# Varying a nanobody against a cyanobacterial toxin-antitoxin protein

The surface this nanobody covered in the models combined helices, a short stretch of strand and the adjoining loops, with charged side chains scattered among aromatic and aliphatic ones. It belongs to a protein from Cyanophyceae, the cytotoxic translational repressor of a toxin-antitoxin stability system.

Target sequence: MSIEVRYMRSFLADLRNIEDSAFQYVHNFVFVEFVEKPQLHCLPKLRQIDREGIFYRFTIDNYLIGIELKGEIVKFIRIIPMPDV

Starting nanobody: EVQLLESGGGEVQPGGSLRLSCAASGFIISEAWMSWYRQAPGKQREWVSTIFDDGTTKYAESVKGRFTISRDNAKNTLYLQMSSLRAEDTAVYYCAKILDPSAVSPSGLSPFYWGQGTLVTVKP

All structures here were modeled, so every effect on binding is a prediction, not a measurement. Each candidate was compared with its parent, the best design up to that point. Numbering runs sequentially along each chain and follows no antibody scheme.

## 1. F52->W and L109->F

The binder's F52, in CDR2, rested against target R16 and F23, while L109 in CDR3 had no steady partner. With both substitutions, the candidate scored level with the parent and was set aside.

W52 kept the same neighbors and F109 reached target E4 and R6. However, binder D53 lost its salt bridge to target R16, and binder I98 left target H27, so gains and losses may have canceled.

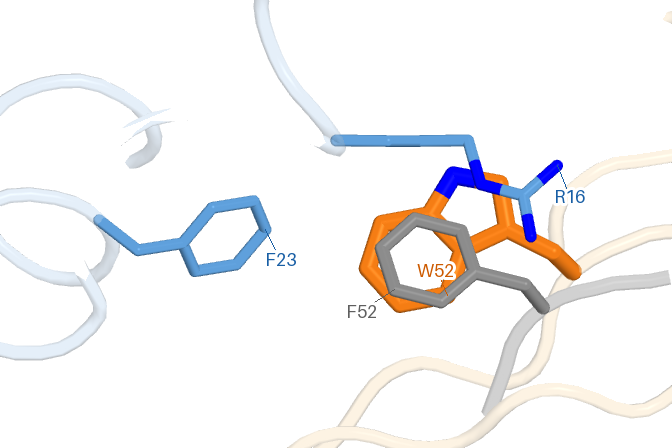
F52->W beside target R16 and F23, with the old side chain gray, the new one orange and target residues blue. Only one of the repeated predictions is pictured each time, with dashes for its possible hydrogen bonds; the text follows the consensus of the predictions, so the two can differ.

## 2. P101->Y

In CDR3, P101 made a backbone hydrogen bond to target R9. Tyrosine left predicted binding about the same, and proline stayed. The new residue lay against R9 without that bond, apparently an even trade.

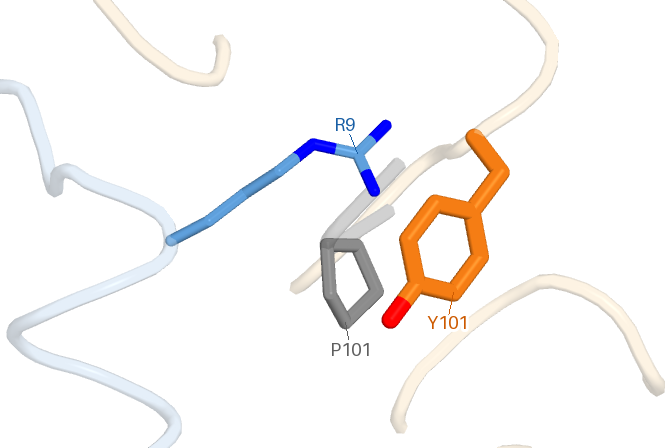
P101->Y near target R9, with the parent laid onto the candidate's pose.

## 3. S107->T

The backbone of S107, also in CDR3, was hydrogen-bonded to target R6. The calculation had no real preference between serine and threonine. T107 bonded to target K75 instead, suggesting that this part of the loop could switch partners at little cost.

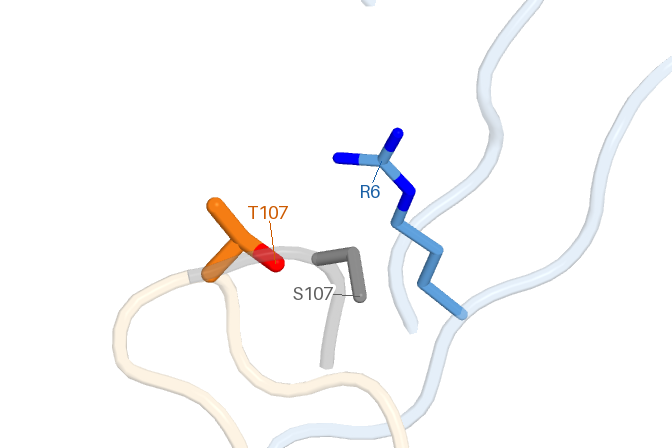
S107->T near target R6, with the parent laid onto the candidate's pose.

## 4. D53->Y

D53 in CDR2 formed a salt bridge with target R16. The tyrosine candidate scored about the same as the parent.

Y53 only grazed R16. Binder W114 gained contact with target V32, and binder K58 lost its hydrogen bond to the backbone of target I18. The binder's D54 also paired with R16, which may have made the charge at 53 dispensable.

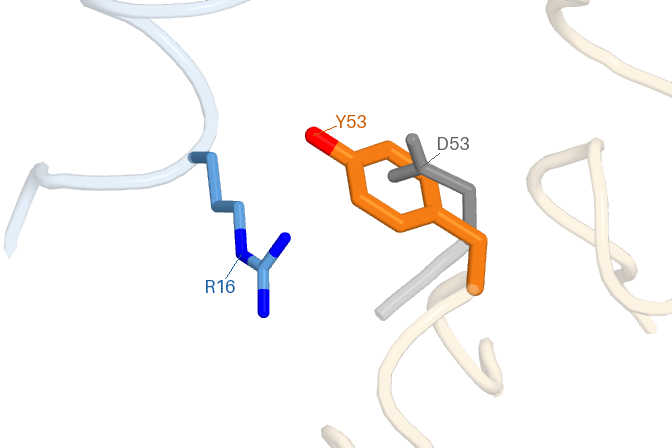
D53->Y beside target R16.

## 5. K58->Y

K58 in CDR2 hydrogen-bonded to the target backbone at R16 and I18, leaned on R16 and F23, and formed a salt bridge with D20. Predicted binding was weaker with tyrosine, so the starting design remained the parent.

Modeling did not settle on a reliable pose, leaving the new contacts unknown. A rigid, neutral ring probably could not replace a flexible chain whose positive tip suited both carbonyl oxygens and an acid.

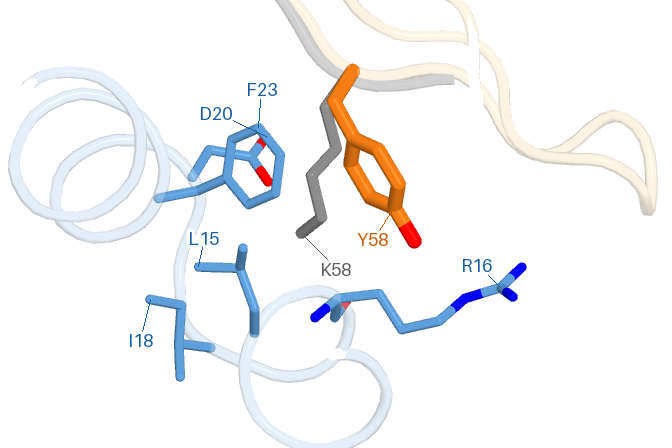
K58->Y among target L15, R16, I18, D20 and F23, with the candidate laid onto the parent's pose.

## 6. I98->L and S105->V

Both positions lay in CDR3, where I98 touched target H27 and S105 had no consistent contact. This candidate scored far above the parent and replaced it.

The pose shifted. L98 settled against target L12 and F31, while V105 formed a backbone-to-backbone hydrogen bond with target V5 and nestled against V5 and Y7. Binder W33, in CDR1, added contacts with target F23 and F31, although others disappeared, including that of binder L99 with target L12. Covering nonpolar surface on both strand and helices probably drove the gain, but this pair alone could not apportion the credit.

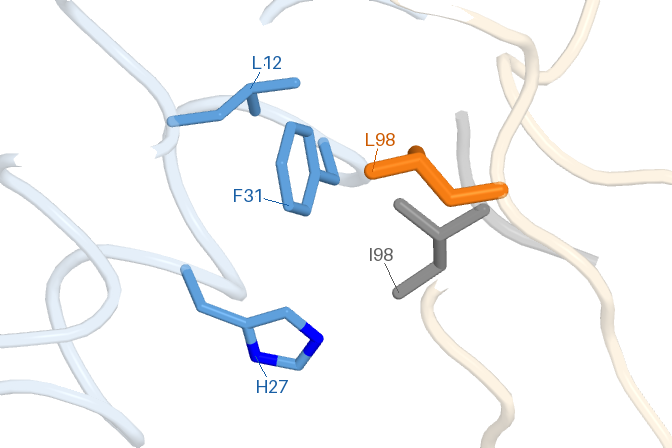
I98->L with target L12, H27 and F31.

## 7. S102->G

S102 in CDR3 paired its backbone with that of target Y7 and touched M8. Glycine was favored by the calculation and was carried forward.

The backbone bond survived, while the M8 contact vanished, as did a salt bridge between binder K64 and target D20. Those losses do not explain an improvement. Glycine's wider range of backbone angles may have let the loop follow the strand with less strain.

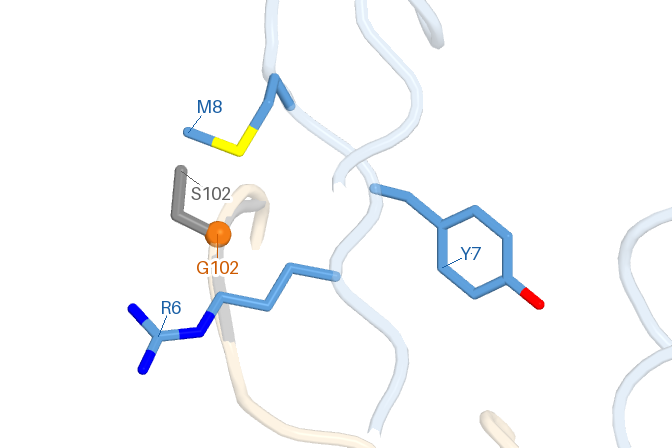
S102->G alongside target R6, Y7 and M8.

## 8. S107->R

In this parent, binder S107 sat against target S2. Arginine made no appreciable difference to predicted binding and was not kept. It formed a salt bridge with target E72, but such pairs often gain little once the costs of shedding water and ordering a long side chain are paid.

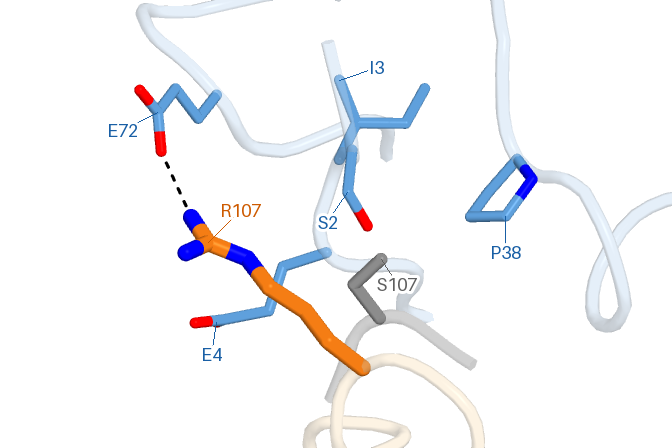
S107->R with target S2, I3, E4, P38 and E72.

## 9. L98->I and L109->Y

Binder L98 contacted target L12 and F31, whereas L109 only brushed target V35. Together, the substitutions scored below the parent.

I98 held on to F31 but lost L12, and Y109 stayed as peripheral as the leucine had been. Position 98 was the likelier cause, since isoleucine branches nearer the backbone and may span the two target residues less well. Neither substitution was tested alone.

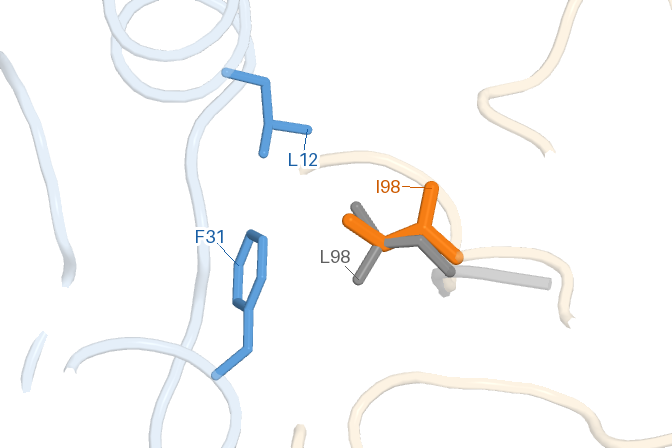
L98->I beside target L12 and F31.

## 10. V104->P

V104 in CDR3 lay across E4 and R6 of the target strand. Proline scored on a par with valine, which was retained. P104 kept only the E4 contact, and binder K64 regained its salt bridge with target D20. Contact with R6 therefore seemed replaceable.

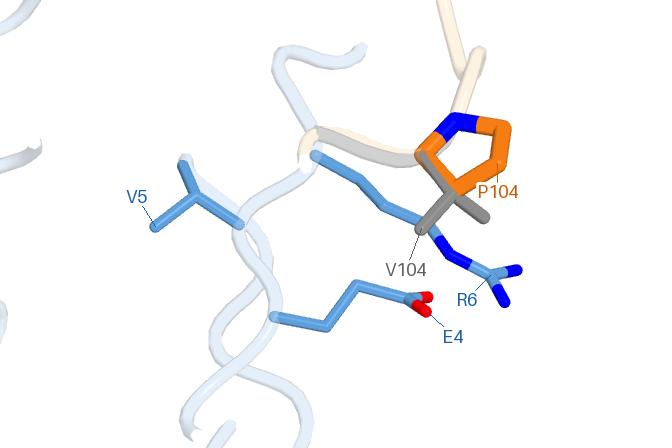
V104->P next to target E4, V5 and R6.

## 11. V105->S

Binder V105 shared a backbone hydrogen bond with target V5 and pressed against V5 and Y7. With serine restored, predicted binding was far weaker.

S105 made no lasting contact, and the pose moved. Binder L98 left target L12 and binder W33 left target F31, losses that new framework contacts did not offset. This single substitution showed that valine mattered in its own right. Its nonpolar, strand-favoring side chain probably anchored the loop in a way that small, polar serine could not.

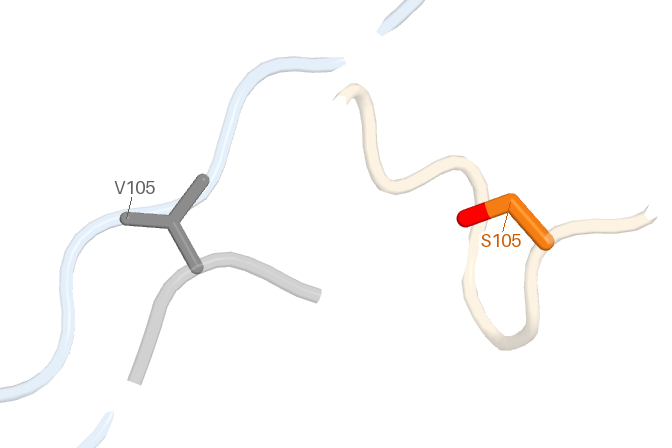
V105->S, with the parent laid onto the candidate's pose and no target residue close enough to draw.

## 12. L109->G

L109 in CDR3 had only glancing contact with target V35. Removing its side chain left the prediction essentially unchanged, and the parent stood. G109 remained at the margin of V35, which binder P111 now touched. The leucine apparently contributed little to the interface.

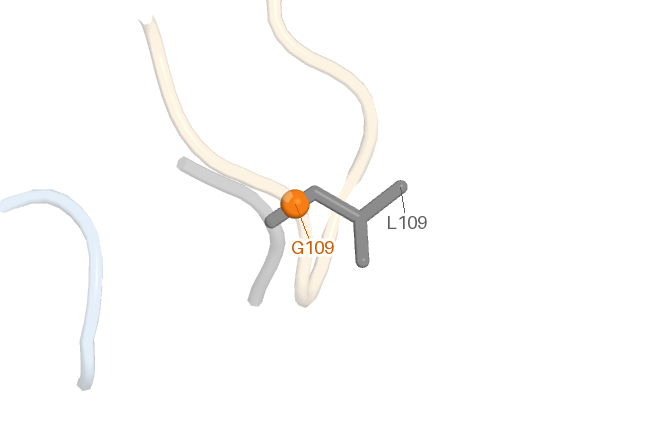
L109->G, with no target residue near enough to be shown.

## 13. P111->I

The ring of P111, late in CDR3, sat against target Y7 and F31. Isoleucine was strongly disfavored by the calculation.

I111 still touched both aromatics, but binder V105 lost its packing with target V5 and Y7, and binder W33 lost target F31. Proline's compact ring and restricted backbone may have shaped the loop so that other residues could seat properly.

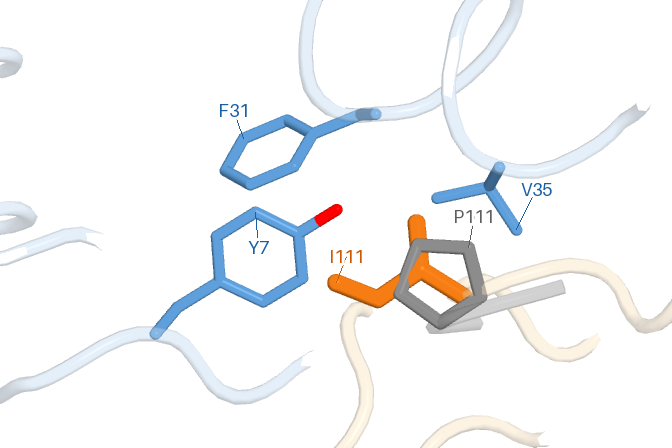
P111->I with target Y7, F31 and V35.

## 14. V105->Y

This candidate placed a large aromatic residue where binder V105 met target V5 and Y7. It scored below the parent.

Y105 preserved the backbone bond and both packing partners, but binder V104 lost target R6 and binder S107 lost target S2. Tyrosine seemed to offer the nonpolar surface that serine lacked, with enough extra bulk to disturb its neighbors.

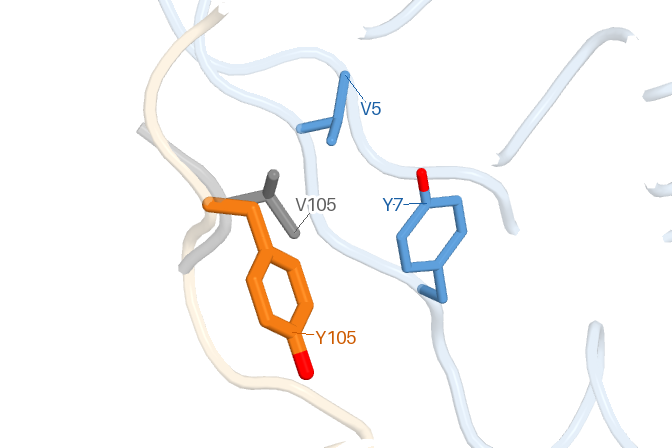
V105->Y beside target V5 and Y7.

## 15. L98->V and S107->F

In the parent's CDR3, L98 bridged target L12 and F31, and S107 touched target S2. Predicted binding became much weaker when both were replaced.

V98 had no stable contact, while F107 found target P38. Binder W33 also lost target F31, and binder V105 lost target Y7. Valine was plausibly too short, in keeping with candidate 9, although a penalty from phenylalanine could not be excluded.

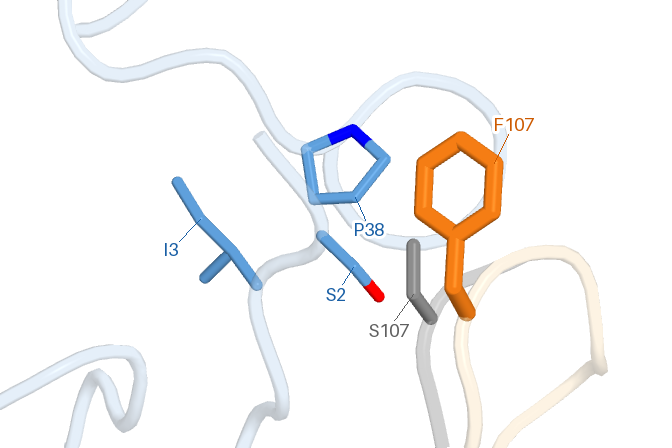
S107->F near target S2, I3 and P38.

## 16. F52->T

Back in CDR2, F52 still lay against target R16 and F23. The calculation favored threonine, and this candidate became the parent.

T52 touched only R16. Binder S107 gained a hydrogen bond to the backbone of target I3, while binder W33 lost target F31 and framework Y37 lost its hydrogen bond to target H27. These contacts offer no clear explanation. A smaller residue may have let the binder settle in a way that neither phenylalanine nor tryptophan allowed.

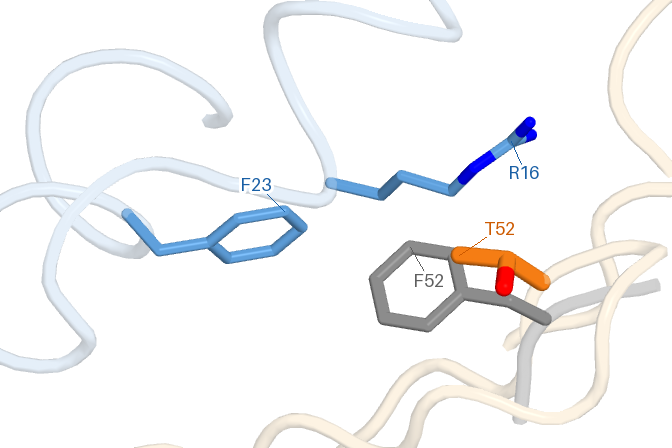
F52->T beside target R16 and F23.

## What this target wants from a binder

Candidate 16 was the best design overall, carrying F52->T, I98->L, S102->G and S105->V. It scored far above the start, and its interface was modeled with confidence.

Final nanobody: EVQLLESGGGEVQPGGSLRLSCAASGFIISEAWMSWYRQAPGKQREWVSTITDDGTTKYAESVKGRFTISRDNAKNTLYLQMSSLRAEDTAVYYCAKLLDPGAVVPSGLSPFYWGQGTLVTVKP

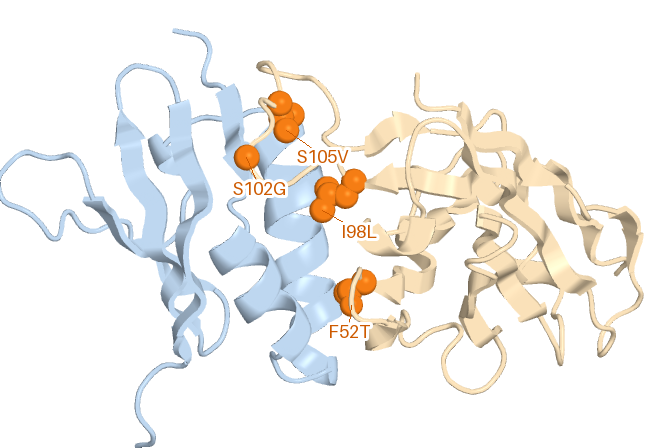
The final complex, with the target pale blue, the binder pale orange and side chains that differ from the start shown as orange spheres.

The predictions favored a CDR3 that ran along the target strand, making backbone hydrogen bonds from G102 to target Y7 and from V105 to target V5. Position 105 did best with a compact nonpolar side chain, and glycine was preferred to serine at 102. Proline was strongly preferred to isoleucine at 111, against target Y7 and F31. Leucine at 98 reached both target L12 and F31, though its advantage was inferred only from paired substitutions.

Over the helices, the favored model placed binder W33 and W47 around target F23, binder D53 and D54 beside target R16, and binder K58 and K64 beside target D20. Of these, only D53 and K58 were varied, and only the lysine proved sensitive. Nearby, threonine was favored over phenylalanine at binder position 52.

The predictions argued against serine or tyrosine at binder position 105, isoleucine at 111, tyrosine at 58 and, less certainly, isoleucine or valine at 98. Single substitutions at 53, 101, 104, 107 and 109 changed little, even when they made a new contact.